Scientist: The target is an HPt domain-containing protein, with this sequence: MALPQQASMAFALPGGETSKPSRKRPIDLVHLTRETFGNRALETEILSLFSRQICTIVDRLGQANVDERVRLAKSLKGSARAVGAFRVADIAESIEQSPGNAKLVNELRPEIIDVRDYIAAITR

The starting binder is this antibody Fv: VH: QVQLVQSGAEVKKPGSSVKVSCKASGYTFTNMAINWVRQAPGQGLEYLGIIRPRNGRTNYNEKFKGRVTITADKSTSTAYMELSSLRSEDTAVYYCARTHPLKALAWLAFGVWGQGTMVTVSS VL: DVVMTQSPLSLPVTLGQPASISCRSSQSLVGSNGNDFLYWFQQRPGQSPRRLIYQALFQYSGVPDRFSGSGSGTDFTLKISRVEAEDVGVYYCMQNYQSLLTFGQGTKLEIK

The predicted pose of the binder on its target:
Amino acid sequence: MALPQQASMAFALPGGETSKPSRKRPIDLVHLTRETFGNRALETEILSLFSRQICTIVDRLGQANVDERVRLAKSLKGSARAVGAFRVADIAESIEQSPGNAKLVNELRPEIIDVRDYIAAITR
Amino acid sequence: QVQLVQSGAEVKKPGSSVKVSCKASGYTFTNMAINWVRQAPGQGLEYLGIIRPRNGRTNYNEKFKGRVTITADKSTSTAYMELSSLRSEDTAVYYCARTHPLKALAWLAFGVWGQGTMVTVSS
Amino acid sequence: DVVMTQSPLSLPVTLGQPASISCRSSQSLVGSNGNDFLYWFQQRPGQSPRRLIYQALFQYSGVPDRFSGSGSGTDFTLKISRVEAEDVGVYYCMQNYQSLLTFGQGTKLEIK
């Protein structure tokens, strides 16, 4: 089981943050490798689960009312940040802040395609 | 090919102890934690505790504190759960399951379970 | 302790029909990152439990699309859109919000 408190998942080691999140690729692999302790099998499992998760969220966003959009967006933001999908996380944050703006959901769709294509390329 | 293989079934008398093993393969043993869960016949799942093999740290369900000891041997990639002062209500299938030690990655928990070890406590 | 309450405890279902299982927690399972720390497991007869749904909503790999999760906070639902014979077994919800993991009592799904 993971630790009971959230503090160990946060930025617990000041001075150990030598690079800031990258948005150059759909997924910041330096971030992901750090979060998985360099374990390739864990990286692959996380990427597989994240790829399926983002499809589920997009499908549900299309049917969601405003309150549900906020919850889904917040959940996506958290998961995306954890895996290093910072461009997805940025869009999710925008949806969370403006849940009535349907154009933001439309922005998410092409980014999801980019993320899934990238995952397929790096796990081949 | 990640596997957790548990020791075989045991029959024990009340008041004795049992030690169940859980041998891990297919991954780096020290990168992941091991949970222990039990299931009495016809009953639901009950959590016992966790060990982090890297440093040996444990956290136990308070209900079992004092009777349960969870250990790990890094050289054999094997976790152990020992339950002492056995009673008939300790009759159950005991499972180990792999868990990521970080809360942010808790969704990786319980992806791999051992096959279970039946422990029967009877006079 | 976080108490997890499932209903129904026994769920006879006709093949091909939908099934729905409720899980209620004694406190909110919403973490600071917006995710619900609520998980669903399936235990087929004679087998170890297997993962179905994480964070209330999301399918694990290899889980058929007919399984879906919904809910947030304290009220959660597992749905099976069309029950198949292989779905027979016991379904558990579990919270991983607190360090003491707790499970629901289980819901036994049977084909009637």

Where do they meet?

Colleague: On a mostly helical surface. I use H: and L: for the antibody's heavy and light chains, each numbered sequentially, and no prefix for the target. CDR-H3 covers the hydrophobic L42, I46, L49 and V83. CDR-L2 and nearby framework follow the helix from E45 to R60, while CDR-L1 reaches S75. All structures and binding effects here are predictions, so experiments might show otherwise.

Scientist: H:N31, in CDR-H1, just grazes N39. What does H:N31→R do?

Colleague: Predicted affinity is about the same, so the start remains the running best. Arginine lies against F37 and hydrogen bonds to its backbone, but restraining such a flexible side chain may offset that.

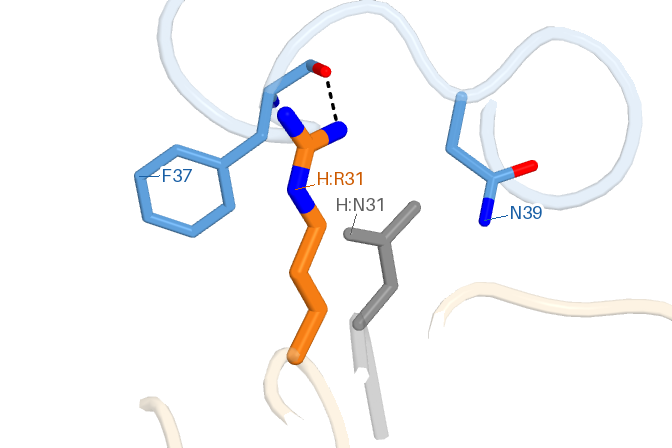
H:N31→R beside F37 and N39, with the old side chain gray, the new one orange and target residues blue. The close-ups each come from a single predicted structure, whose polar contacts are dashed; the description keeps to bonds found in a majority of the models.

Scientist: And H:I50→T, at a CDR-H2 position with no consistent target contact?

Colleague: It is expected to make little difference and is not kept. Threonine forms no lasting contact either, which probably explains it.

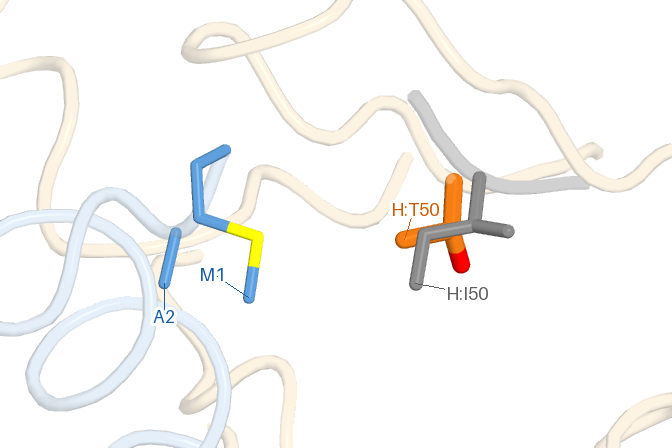
H:I50→T, shown with target residues M1 and A2.

Scientist: Take H:T99→L, H:A104→V and L:Y54→V together. Neither heavy-chain residue holds a contact, while L:Y54 rests against L49 and Q53 and hydrogen bonds to the L49 backbone.

Colleague: That candidate is predicted to bind worse and is dropped. Its placement is too uncertain to read contacts. Valine lacks tyrosine's reach and hydroxyl, but any of the mutations could be responsible.

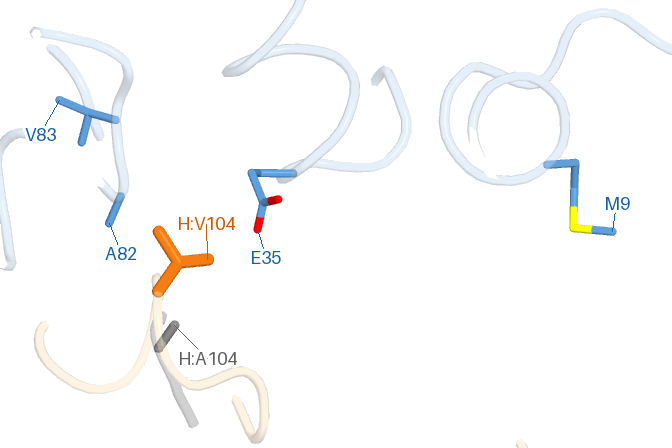
H:A104→V, shown with target residues M9, E35, A82 and V83.

Scientist: L:V30, in CDR-L1, has no regular partner on the target. What about L:V30→L?

Colleague: Predicted affinity is far higher, and this becomes the running best. Leucine packs against R71, as L:S72 now does, although the hydrogen bonds from L:Q55 to Q53 and L:Q59 to R52 disappear. The extra length likely lets it reach the hydrocarbon part of the arginine.

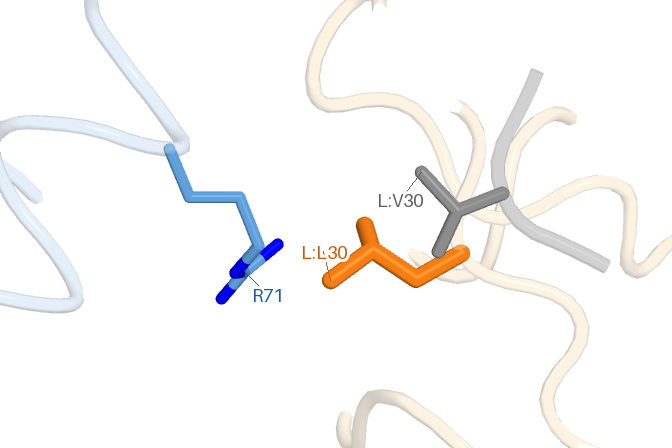
L:V30→L beside target residue R71.

Scientist: Nearby, L:G34 brushes R71, K74 and S75. How does L:G34→E fare?

Colleague: It is expected to hurt badly, so glycine stays. Glutamate forms a salt bridge with K74, the pose shifts, H:L105 meets E35, and both glutamine hydrogen bonds return. Those gains don't explain the result. Perhaps the loop needs glycine's small size or backbone freedom.

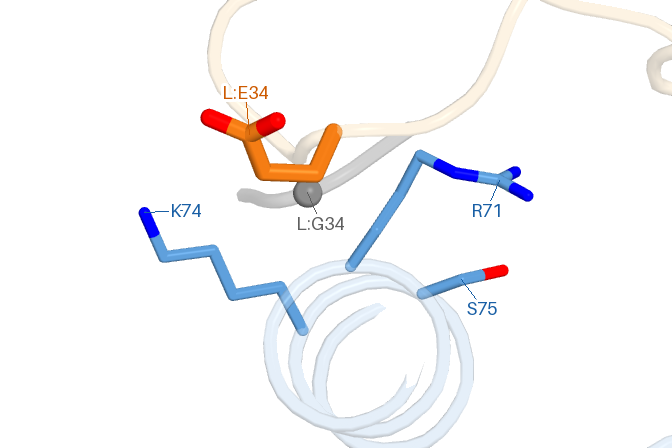
L:G34→E with target residues R71, K74 and S75.

Scientist: Suppose L:G34→E comes with H:T99→Q and H:W107→L. In the running best, H:W107 leans on S79 and H:T99 still has no stable contact.

Colleague: Predicted affinity is much lower, and the set is discarded. No reliable pose emerges. Shrinking the tryptophan may cost packing, but the glutamate alone could account for the decline.

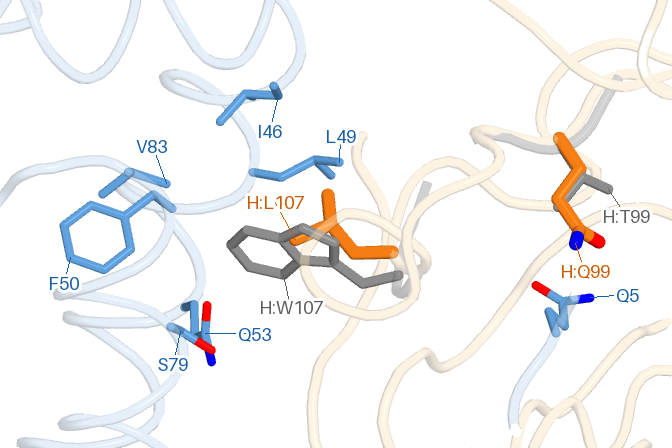
H:W107→L and H:T99→Q, with target residues including I46, L49, S79 and V83.

Scientist: What about H:N31→R with L:L30 in place? The asparagine now lightly touches F37.

Colleague: This time it is predicted to bind better and joins the running best. Arginine only skims T36, F37 and N39, so the contacts offer no clear reason. Its effect appears to depend on the surrounding design.

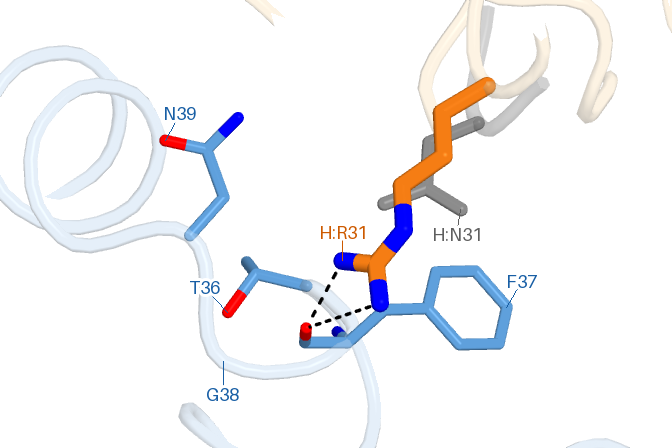
H:N31→R with target residues T36, F37, G38 and N39.

Scientist: Its neighbor H:M32 has no persistent contact at this point. Does H:M32→Y matter?

Colleague: Predicted binding hardly changes, and methionine stays. The pose moves, and tyrosine grazes N39 and L42, probably burying too little surface to count.

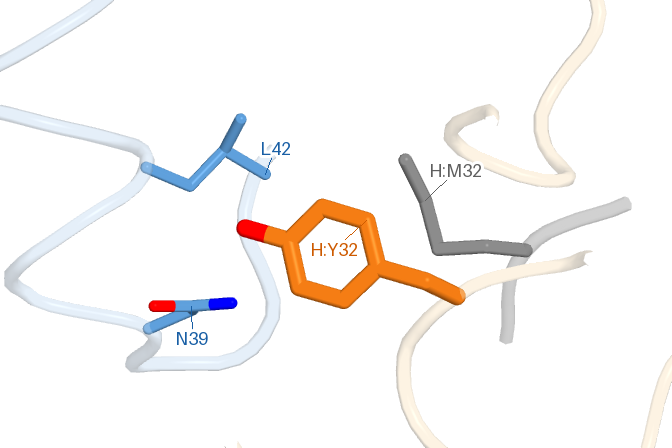
H:M32→Y with target residues N39 and L42.

Scientist: In CDR-L2, L:Q59 lies against R52. What happens with L:Q59→W?

Colleague: The candidate is predicted to bind far worse and is set aside. Tryptophan still meets R52, but the binder shifts, and the backbones of L:Y60 and L:V63 lose their hydrogen bonds to that arginine. The bulky ring seems to disrupt this polar network.

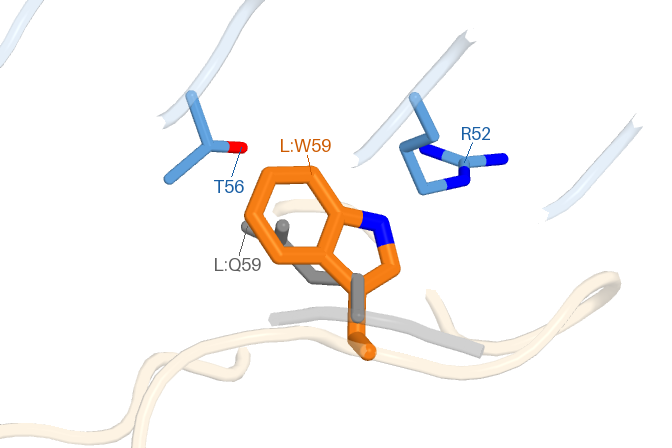
L:Q59→W with target residues R52 and T56.

Scientist: Consider H:L105→F, L:N33→D and L:F37→Y. H:L105 sits on I46, L:N33 brushes K74 and S75, and L:F37 has no settled contact.

Colleague: Together they are expected to help, giving a new running best. H:F105 spans E35, I46 and A82, L:D33 makes a backbone-to-backbone hydrogen bond with S75, and L:Y37 remains unengaged. The pose shifts, separating H:L102 from F37 and L:S72 from R71. Broader aromatic packing or a negative charge near K74 may contribute, but neither is isolated.

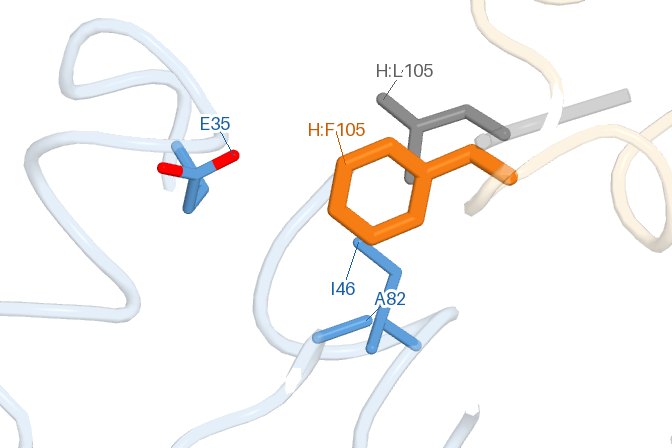
H:L105→F with target residues E35, I46 and A82.

Scientist: With L:D33 bonded to S75 through its backbone, what does L:D33→Q do?

Colleague: Predicted affinity is lower, so aspartate stays. The backbone bond survives a change of pose, H:R31 bonds to the F37 backbone, and L:Y54 packs against Q53. However, L:N35 loses its hydrogen bond and packing with S75. The longer side chain may unsettle this part of the loop.

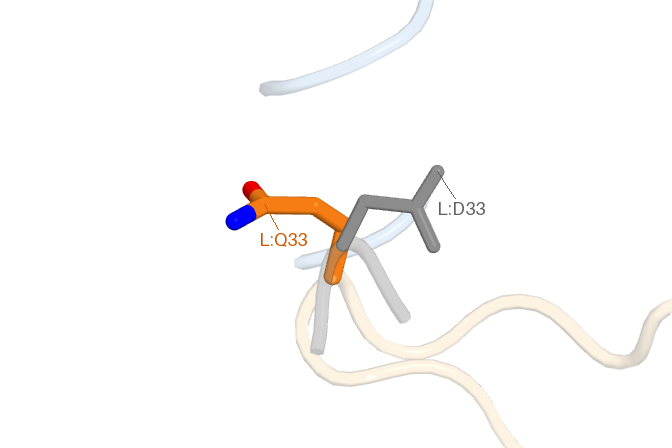
L:D33→Q, with the old binder laid onto the new pose.

Scientist: How about H:H100→Y, H:W107→M and L:F58→I? H:H100 skims L42, H:W107 now covers I46, L49 and V83, and L:F58 covers Q53, T56 and I57.

Colleague: The combination is expected to hurt and is not kept. H:Y100 packs against L42 and bonds to the E35 backbone, L:I58 retains the same partners, and L:Q55 replaces L:Y54 in bonding to Q53. But H:M107 only grazes L49. Lost tryptophan packing is a plausible cause, though the effects can't be separated.

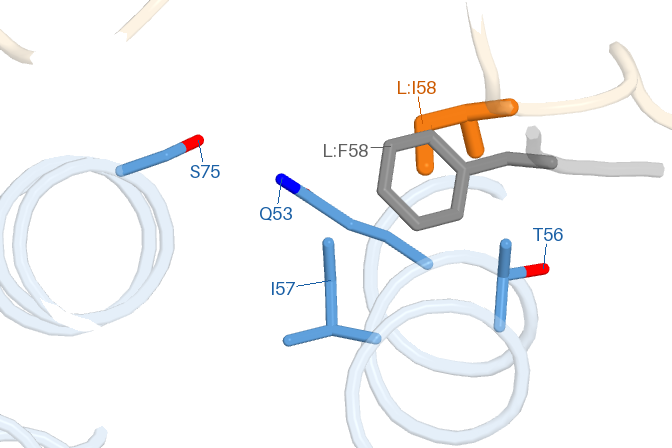
L:F58→I with target residues Q53, T56, I57 and S75.

Scientist: H:L108 rests on E45 and I46. And if we take H:L108→I?

Colleague: It is predicted to bind about as well, and leucine stays. Isoleucine keeps both contacts and adds L42, suggesting that either aliphatic shape fits.

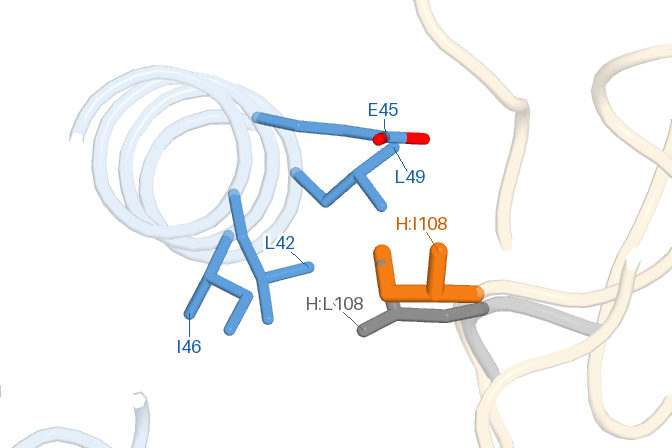
H:L108→I with target residues L42, E45, I46 and L49.

Scientist: L:N35 both packs against S75 and hydrogen bonds to it. What of L:N35→L?

Colleague: Predicted affinity is far lower, so asparagine is retained. Leucine still touches S75, but its side chain cannot hydrogen bond. The pose shifts, and the backbone bond from L:D33 goes too. This spot apparently needs polarity as well as the right size.

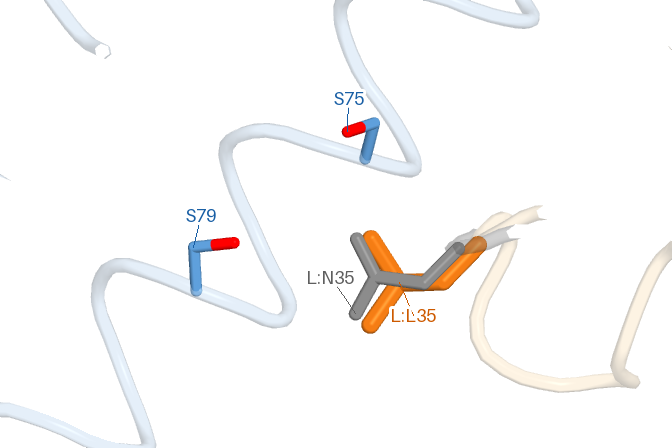
L:N35→L with target residues S75 and S79, the old binder laid onto the new pose.

Scientist: Another candidate combines H:Y27→N, L:N35→G and L:F58→R. H:Y27 brushes N39, L:N35 holds S75, and L:F58 lies across Q53, T56 and I57.

Colleague: It is predicted to bind much worse and is dropped. There is no dependable pose to inspect. Removing the amide at L:35 would fit the leucine result, though the other mutations may share the blame.

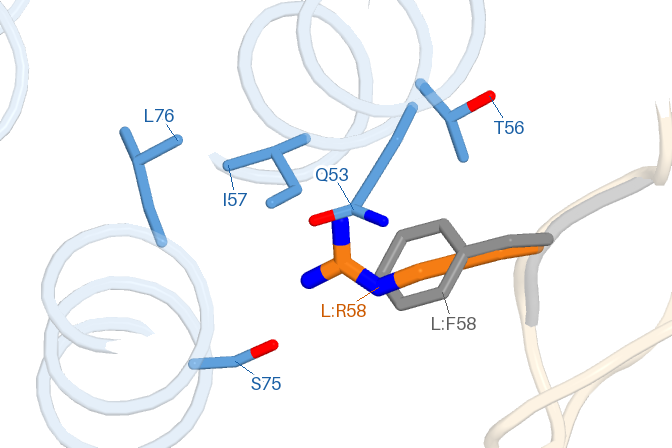
L:F58→R with target residues Q53, T56, I57, S75 and L76, the variant laid onto the earlier pose.

Scientist: What about H:Y27→I, at that same light N39 contact, with L:Y60→T and L:S61→G? L:Y60 packs against L49 and bonds to R52 through its backbone, while L:S61 hydrogen bonds to S48.

Colleague: Predicted affinity is roughly level, and the running best stands. In a shifted pose, H:I27 still brushes N39, L:T60 keeps the backbone bond, and L:G61 skims L49 and R52. The salt bridge from L:R51 to E45 is lost. The backbone at L:60 may matter more than its ring, although opposing effects could be cancelling.

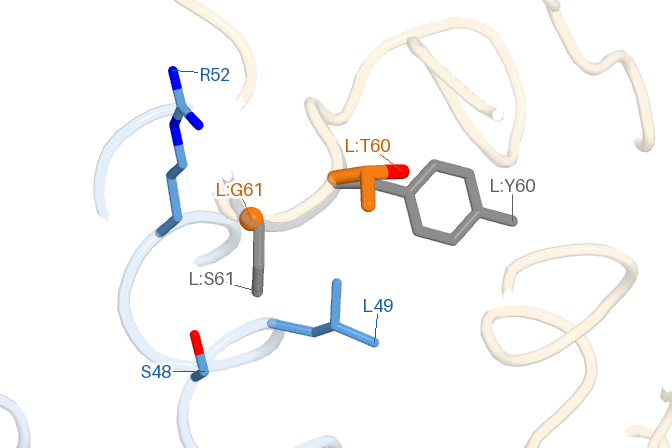
L:Y60→T and L:S61→G with target residues S48, L49 and R52.

Scientist: And L:S61→T alone, at the serine bonded to S48?

Colleague: It is expected to be about neutral, so serine stays. Threonine only grazes S48 and L49, suggesting that the hydrogen bond contributes little.

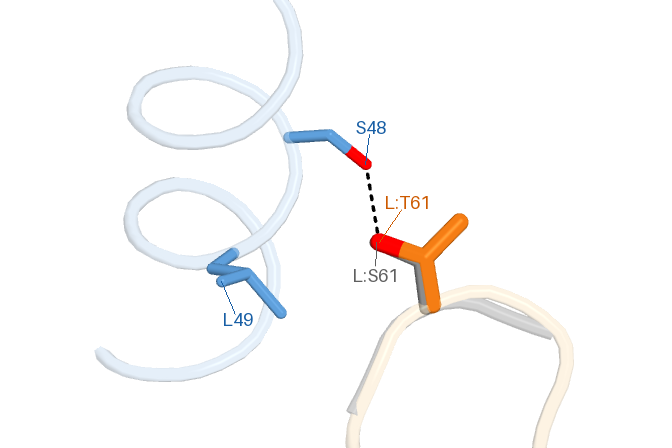
L:S61→T with target residues S48 and L49, the old binder laid onto the new pose.

Scientist: Which candidate is best overall?

Colleague: The one carrying H:N31→R, H:L105→F, L:V30→L, L:N33→D and L:F37→Y. It is predicted to bind far better than the start, with a confidently modelled interface. Its sequence is: VH: QVQLVQSGAEVKKPGSSVKVSCKASGYTFTRMAINWVRQAPGQGLEYLGIIRPRNGRTNYNEKFKGRVTITADKSTSTAYMELSSLRSEDTAVYYCARTHPLKAFAWLAFGVWGQGTMVTVSS VL: DVVMTQSPLSLPVTLGQPASISCRSSQSLLGSDGNDYLYWFQQRPGQSPRRLIYQALFQYSGVPDRFSGSGSGTDFTLKISRVEAEDVGVYYCMQNYQSLLTFGQGTKLEIK

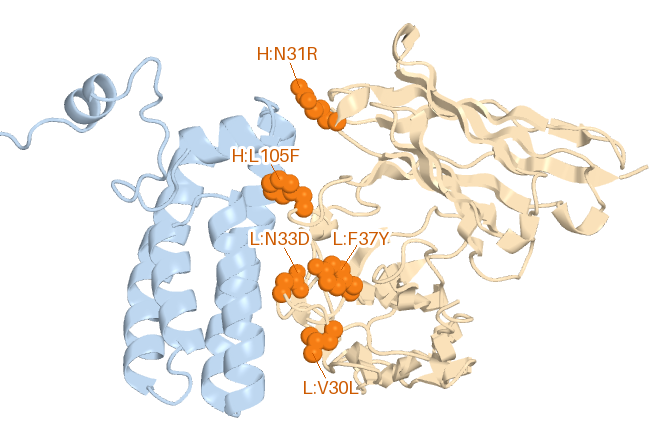
The final complex, with the target pale blue, the binder pale orange and side chains that differ from the start as orange spheres.

Scientist: So what does this target want from a binder?

Colleague: The predictions favor large hydrophobic side chains over I46, L49, A82 and V83, supplied by H:F105 and H:W107, with leucine or isoleucine at H:108. The aromatic L:Y54 and L:F58 line the helix from L49 to I57, though evidence for all these rings comes from combined mutations. Single mutations support leucine at L:30 against R71 and, with that present, arginine at H:31 near F37.

Around S75, they favor compact residues: aspartate at L:33, glycine at L:34 and a hydrogen-bonding asparagine at L:35. Around R52, they favor keeping L:Q59, within a network of backbone bonds from L:Y60 and L:V63 and a salt bridge from L:D65. They argue against glutamine at L:33, losing the amide at L:35, tryptophan at L:59, and glutamate at L:34, even though it pairs with K74.